# Editing a nanobody against an Hpt domain

The target is an Hpt domain-containing protein from Corallincola.

Target sequence: MNTSCLSEETLEKLLADTGIALWPQLRTCFIDEAQSRVEALSNCSNDRQLLLRESHTLCTSGATFGAIVLSECAGRIEGLALAGSPEEINELIAQLERLWQQTQSELLAYQPKEP

Starting nanobody, numbered sequentially like the target: QVQLVESGGGSVQAGGSLRLSCAASGRISSIKLSAWFRQAPGKERENVAVILSKDGSTYYAESVKGRFTISRDNAKNTVYLQMNSLKPEDTAVYYCAADILVEGGGGGTFLPFYWGQGTQVTVSS

Predicted complex (target, then binder):
Amino acid sequence: MNTSCLSEETLEKLLADTGIALWPQLRTCFIDEAQSRVEALSNCSNDRQLLLRESHTLCTSGATFGAIVLSECAGRIEGLALAGSPEEINELIAQLERLWQQTQSELLAYQPKEP
Amino acid sequence: QVQLVESGGGSVQAGGSLRLSCAASGRISSIKLSAWFRQAPGKERENVAVILSKDGSTYYAESVKGRFTISRDNAKNTVYLQMNSLKPEDTAVYYCAADILVEGGGGGTFLPFYWGQGTQVTVSS
């Protein structure tokens, strides 16, 4: 069973379109964007509309970049954003922060192979 | 929804200059990365230049360093490629590409690259 935070299949599909030479720049863009979204979610837990917007964006961008575990967690926050219990949302945000650290480490270590 | 339109291609003698433009239109929340690619006859498409929107950092293929400059006008959602000291080896179809966060669905979506249709650059001896 694969316990990685990344889907290598998804990353391979993304890089087939752009070529692997662009990986460092694409990785930088995703990491910077994801960091901003995680920080926003951590700092605005009382704003349900902002929770919805930020979690939705992270869920979709994570899925595109193969960060499937991060994406699933963001999707759970999205599902609770408007009416979920604050305690459950805060637990998911703490989990998101840990998963983001793991995801970022895996993205930085990922070495695409020339097909 | 999103369209990239290149312009500025054409024919020029070796040593000449051309400036390519790529205008982005549609429901755009932000453009995170813009790039130029080229494909010469019988060759694979290659990345020529990249600009990151966050800090303006640039990257160039070795074959064009010092001759080509990528730049961006954020107010116009337009990226440029200034090509100086052109060589016959620069003859190719040039494509603009961008990593665009699109408005819609309540917050935008980080999608794979958008691509233009390409513009021909021909450099004669």

All structures and binding effects here are computed predictions, not measurements, and may be mistaken.

## CDR3 along the target's helices

The first trial makes the edit Thr109→Gly in the binder's CDR3, where the threonine grazes the target's Thr60. No net effect on binding is predicted, and the starting design stays. The variant has no reliable pose, so its contacts cannot explain the result.

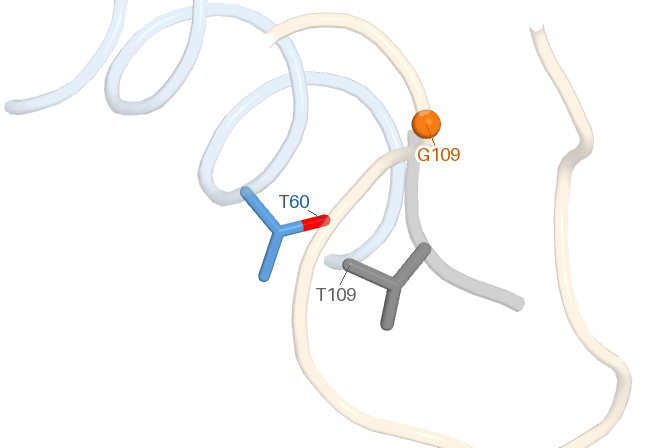
Thr109→Gly near the target's Thr60, with the variant laid onto the earlier pose, the old side chain gray, the new one orange and target residues blue. Each close-up shows one of several predicted models, with close polar atoms joined by dashes; the text follows the consensus of the predictions, so the two can differ.

Next come Gly108→Ala and Phe110→Asp together. Gly108 skims the target's His56, Thr57 and Thr60, while Phe110 lies against its Phe30, Ser61 and Phe65 and makes a backbone hydrogen bond to Thr64. The variant is predicted to outperform the starting design, and both edits are kept. Ala108 only brushes the target's Ala63 and Thr64, and Asp110 just reaches Thr64. Elsewhere, the binder's Asp99 meets the target's Leu26, and its Trp115 rests against and hydrogen-bonds to the target's Asp17. These contacts may make up for the lost ring, but neither edit can be credited alone.

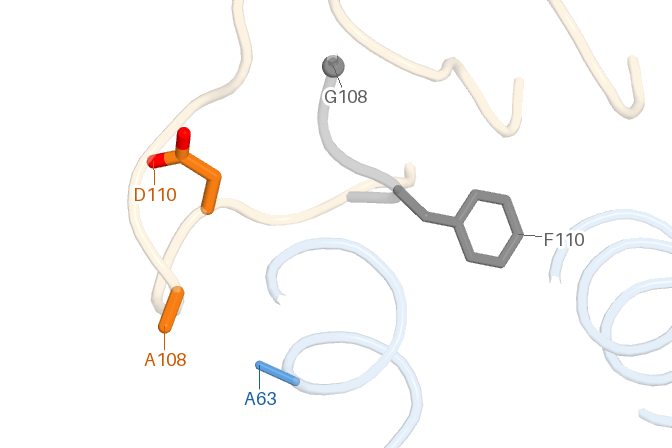
Phe110→Asp and Gly108→Ala with the target's Ala63, the old binder laid onto the new pose.

Asp99→Leu then changes the CDR3 residue lying against the target's Leu26. The edit is predicted to be favorable and is carried forward. Leu99 keeps that contact and adds the target's Cys29 and Phe65. The binder's Leu101 also moves from the target's Thr57 to Glu33 and Phe65, while the binder's Glu103 takes up Thr57. Burying a carboxylate among nonpolar groups is costly, so leucine probably suits this patch better.

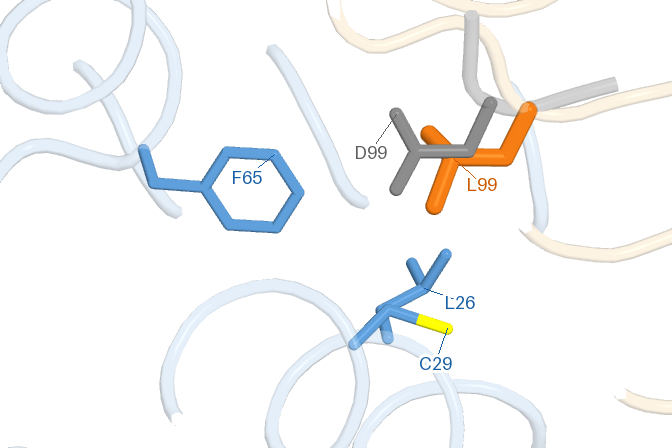
Asp99→Leu with the target's Leu26, Cys29 and Phe65.

## The loops around the target's Gln25 and Glu33

One trial combines Leu52→Val in CDR2 with Leu101→Val and Gly105→Val in CDR3. Leu52 rests on the target's Gln25, Leu101 on its Glu33 and Phe65, and Gly105 forms a backbone hydrogen bond with its His56. Predicted binding is impaired, so the edits are dropped.

Val52 still meets Gln25, but Val101 only skims the target's Glu33 and Arg37, and Val105 has no lasting contact. The pose moves, bringing the binder's Asp110 to the target's Thr60 and its Leu111 to Glu33, while its Leu99, Glu103 and Pro112 lose the target's Leu26, Thr57 and Leu14, respectively. This trial cannot show which valine is responsible.

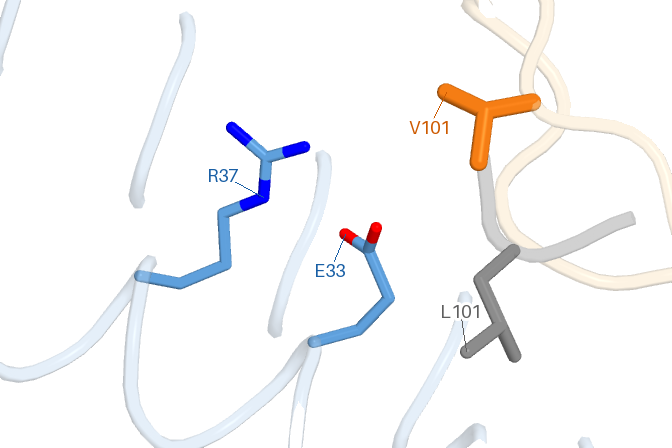
Leu101→Val with the target's Glu33 and Arg37, the old binder laid onto the new pose.

Ser29→Phe and Ser30→Arg in the binder's CDR1 are tried with Thr109→Ser in CDR3. None of the old residues holds a steady contact with the target. Predicted binding parallels the best design so far, which remains unchanged. Phe29 and Arg30 find no stable partner, and Ser109 merely grazes the target's Thr64. The added bulk and charge probably matter little because they do not engage the target.

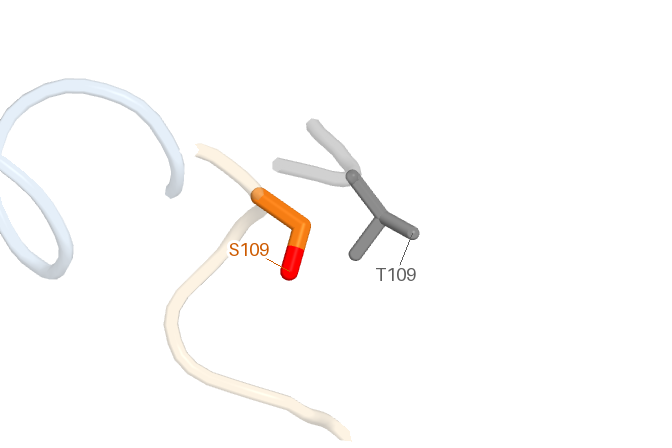
Thr109→Ser, with the old binder laid onto the new pose and no target residue close enough to draw.

Leu101→Val is now made alone, shortening the side chain that lies against the target's Glu33 and Phe65. It is predicted to be unfavorable and is not kept. Val101 has no persistent contact, and the binder repositions. Its Leu111 reaches the target's Ser61 and Phe65, but its Leu99, Glu103 and Pro112 lose the same partners as in the three-valine trial. Leucine's reach seems to help seat the loop, and this edit could account for the earlier loss.

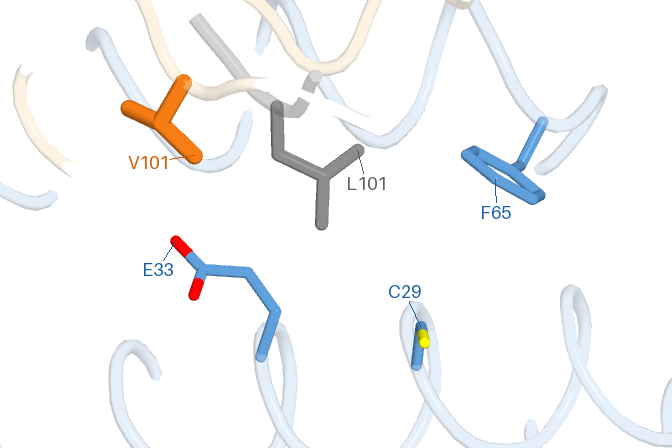
Leu101→Val with the target's Cys29, Glu33 and Phe65.

Leu52→Ala and Tyr59→Thr alter CDR2 residues that both press against the target's Gln25. A large impairment is predicted, and the pair is discarded. Ala52 loses steady contact, while Thr59 stays on Gln25 and adds a hydrogen bond. That bond may be poor compensation for shrinking the side chains that cover the glutamine, although the two effects are not separated.

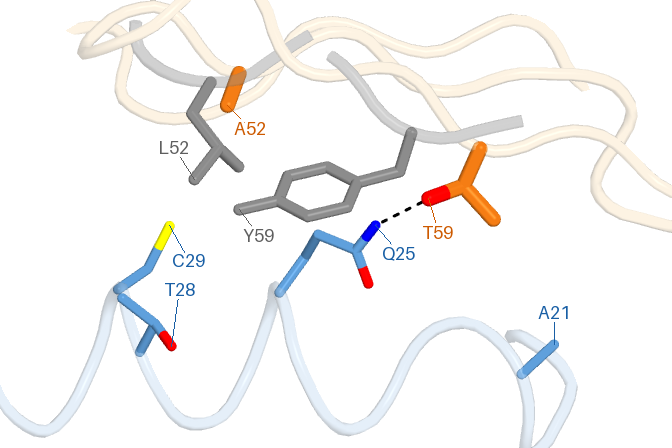
Tyr59→Thr and Leu52→Ala with the target's Ala21, Gln25, Thr28 and Cys29.

The next trial pairs Leu33→Tyr in CDR1 with Gly105→Lys in CDR3. The binder's Leu33 sits against the target's Gln25 and Cys29, and Gly105 has its backbone hydrogen bond to the target's His56. The variant is predicted to fall far below the best design so far and is dropped. No dependable pose emerges. Tyrosine may crowd a site that fits leucine, or the loop may need glycine's flexibility at 105.

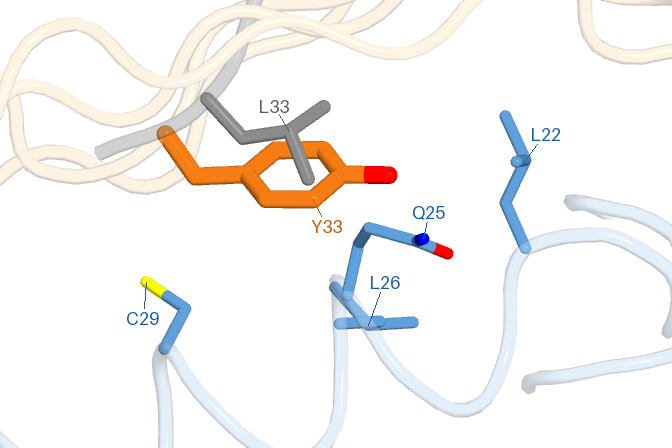
Leu33→Tyr with the target's Leu22, Gln25, Leu26 and Cys29.

## CDR3 around the target's Leu26 and Phe65

Asp110→Trp puts a large ring where the binder's aspartate lightly contacts the target's Thr64. The edit is predicted to be neutral and is not adopted. Trp110 spreads over the target's Cys29, Glu33, Ser61, Thr64 and Phe65 and hydrogen-bonds to Ser61, while the binder's Ala108 gains a backbone hydrogen bond to the target's Thr57. However, the pose changes: the binder's Leu99 leaves the target's Leu26, and its Leu101 leaves Glu33 and Phe65. The tryptophan seems to trade existing contacts for its own.

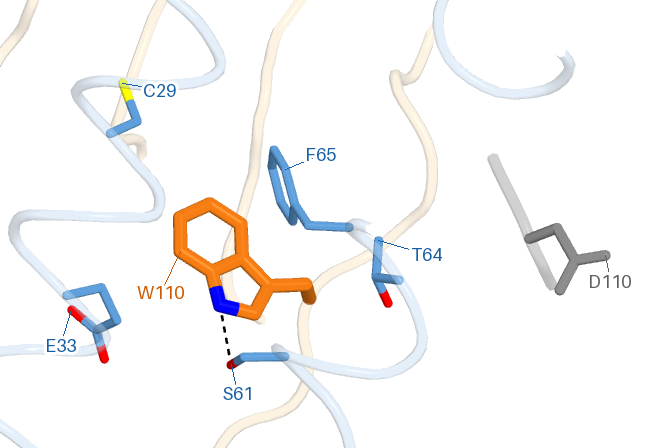
Asp110→Trp with the target's Cys29, Glu33, Ser61, Thr64 and Phe65, the old binder laid onto the new pose.

Leu99→Ile reshapes the side chain nestled against the target's Leu26, Cys29 and Phe65. Predicted binding weakens, so leucine stays. Ile99 retains only Leu26. Isoleucine is just as large and similarly nonpolar but branches nearer the backbone, which suggests that shape matters here as well as hydrophobicity.

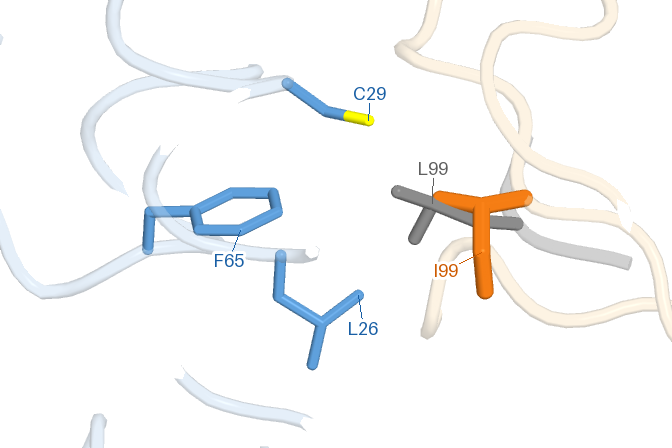
Leu99→Ile with the target's Leu26, Cys29 and Phe65.

Leu52→Phe and Leu99→Lys replace the binder's leucines at the target's Gln25 and at its Leu26, Cys29 and Phe65 patch, respectively. The variant is predicted to underperform the best design so far by a wide margin and is set aside. Its pose is uncertain. A charge on the nonpolar patch is a plausible cause, in keeping with the gain from replacing Asp99, but the larger ring at 52 may contribute.

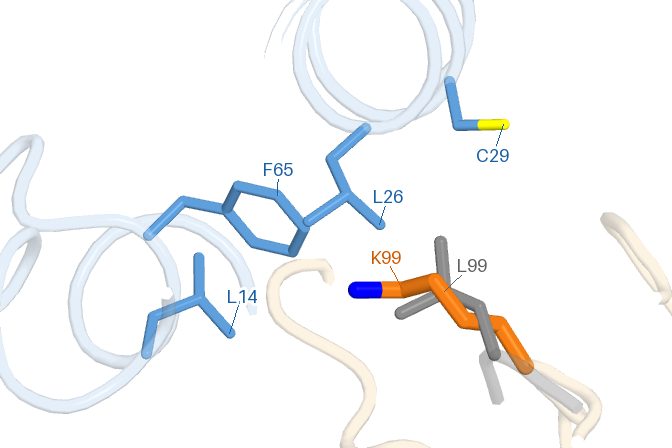
Leu99→Lys with the target's Leu14, Leu26, Cys29 and Phe65, the variant laid onto the earlier pose.

Leu99→Ser, Leu111→Glu and Phe113→Trp come together in CDR3. Leu99 occupies the same patch, Leu111 brushes the target's Lys13 and Leu14, and Phe113 lies against its Thr18, Leu22 and Leu26. The combination is predicted to be strongly unfavorable and is dropped. With no trustworthy pose, the cause is open: serine may leave the patch uncovered, glutamate adds charge, and tryptophan may be too large for phenylalanine's place.

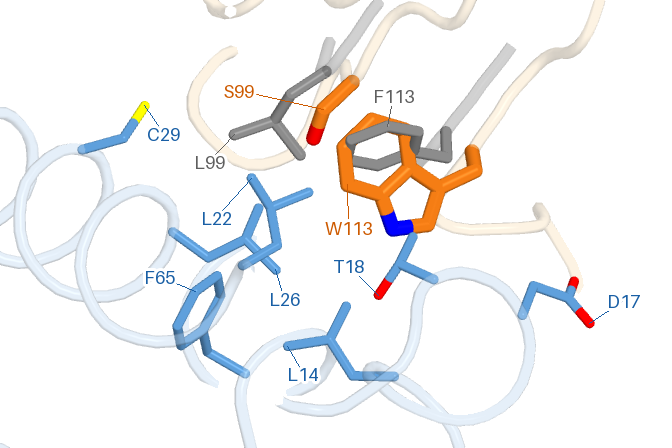
Phe113→Trp and Leu99→Ser with the target's Leu14, Asp17, Thr18, Leu22, Leu26, Cys29 and Phe65.

## CDR1 and CDR3 across the helical face

Lys32→Leu in CDR1 is combined with Gly104→Leu and Asp110→Phe in CDR3. Lys32 contacts the target's Cys29 and forms a salt bridge with its Glu33. Gly104 skims the target's His56 and Thr57, and Asp110 its Thr64. Predicted binding is enhanced, and all three edits are carried forward.

Leu32 keeps Cys29 without the salt bridge, Leu104 has no steady partner, and the restored Phe110 only grazes the target's Thr60. In a shifted pose, the binder's Leu33 gains the target's Leu26, Lys54 settles against its Asp32, and Ala108 against its His56. The binder's Leu101, Glu103 and Pro112 give up the target's Phe65, Thr57 and Leu14, respectively. The benefit may come from this reseating, and no single edit can claim it.

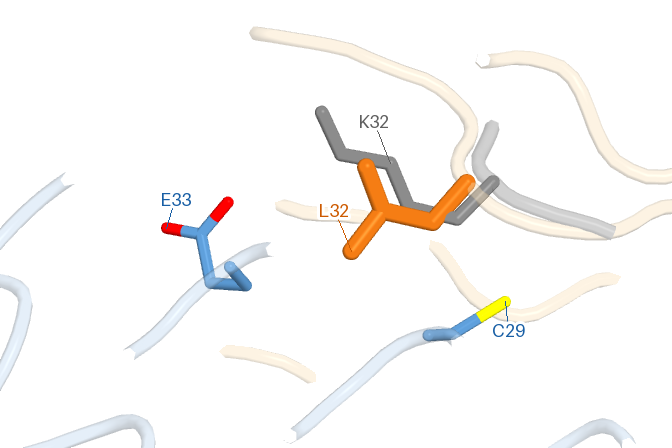
Lys32→Leu with the target's Cys29 and Glu33.

Pro112→Gly changes a CDR3 residue that now has no lasting contact with the target. The variant is predicted to outperform the best design so far by a large margin, and the edit is kept. Gly112 has no steady contact either, but neighboring Leu111 gains a backbone hydrogen bond to the target's Thr64, while the binder's Leu99 loses the target's Cys29. Proline restricts the backbone and glycine frees it, so the loop can probably take a better-fitting shape.

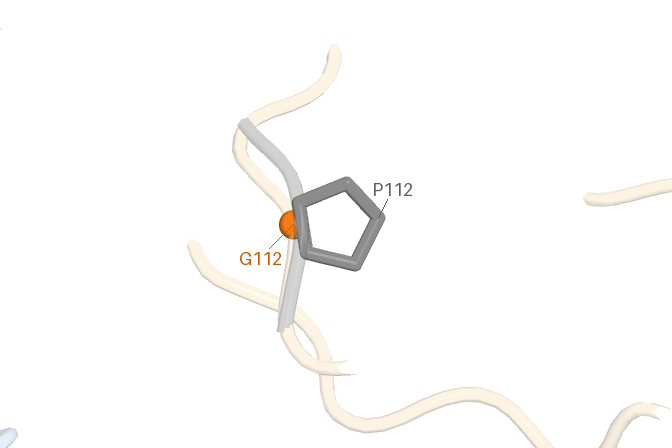
Pro112→Gly, with no target residue close enough to draw.

Leu33→Asp edits the CDR1 residue that now lies against the target's Leu22, Gln25, Leu26 and Cys29. It is predicted to be highly unfavorable and is discarded. The variant cannot be placed with confidence. Aspartate likely gives up nonpolar contact while forcing a charge into a largely hydrophobic site.

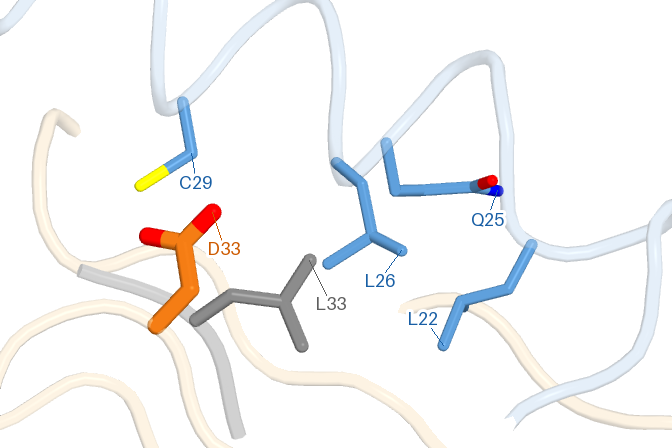
Leu33→Asp with the target's Leu22, Gln25, Leu26 and Cys29.

Leu101→Arg, Ala108→Leu and Leu111→Met are made together in CDR3. Leu101 rests on the target's Thr57 and Ala108 on its His56, while Leu111 contacts its Ser61 and Phe65 and holds the backbone hydrogen bond to Thr64. Predicted binding is impaired, and the edits are not kept.

Leu108 and Met111 preserve their predecessors' contacts, and Arg101 forms a salt bridge with the target's Glu33 and a hydrogen bond with its Ser61. Yet the binder's Leu32 loses the target's Cys29, and its Leu99 loses Leu26. The new polar bonds may not repay that lost packing, though no edit is isolated.

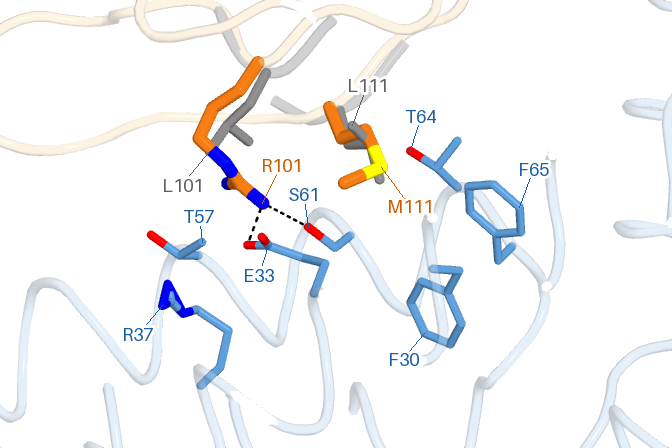
Leu111→Met and Leu101→Arg with the target's Phe30, Glu33, Arg37, Thr57, Ser61, Thr64 and Phe65.

## What the predictions favor

The best design overall carries Lys32→Leu, Asp99→Leu, Gly104→Leu, Gly108→Ala and Pro112→Gly, with position 110 back at phenylalanine. It is predicted to bind far better than the starting design, and its interface is modelled with confidence.

Final sequence: QVQLVESGGGSVQAGGSLRLSCAASGRISSILLSAWFRQAPGKERENVAVILSKDGSTYYAESVKGRFTISRDNAKNTVYLQMNSLKPEDTAVYYCAALILVELGGGATFLGFYWGQGTQVTVSS

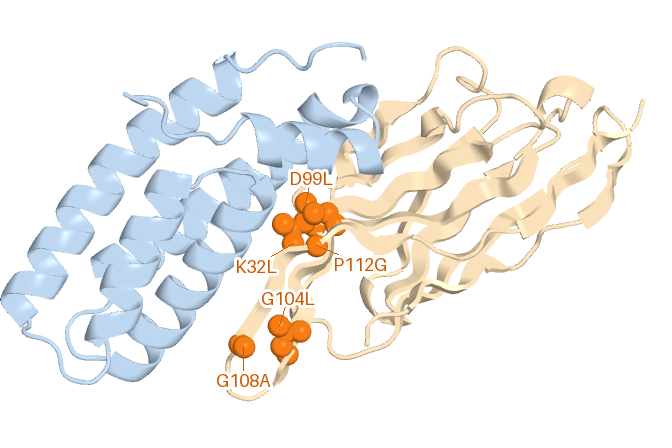
The whole final complex, with the target pale blue, the binder pale orange and side chains that differ from the start as orange spheres.

The predictions favor well-fitted nonpolar side chains over the target's Leu22, Leu26, Cys29 and Phe65. The binder's Leu33, Leu99 and Phe113 carry this core, supported by Leu32, Phe37, Val50 and Leu111. Leucine is the best residue tried at 33 and 99, and is preferred to valine at 101. Around the target's Gln25, the predictions favor keeping the binder's Leu52 and Tyr59, although these are only edited in combinations.

Polar contacts complete the modelled interface. The binder's Lys54 forms a salt bridge with the target's Asp32, and its Trp115 hydrogen-bonds to Asp17. In CDR3, Thr109 hydrogen-bonds to the target's His56, Thr57 and Thr60, and Leu111 to its Thr64, in a loop that fares better with flexible glycine than with proline at 112.

The predictions argue against charge at binder positions 33 and 99, and against shrinking or reshaping the leucines that fit the target. They give no reward for a large ring or a new salt bridge that comes at the expense of existing packing.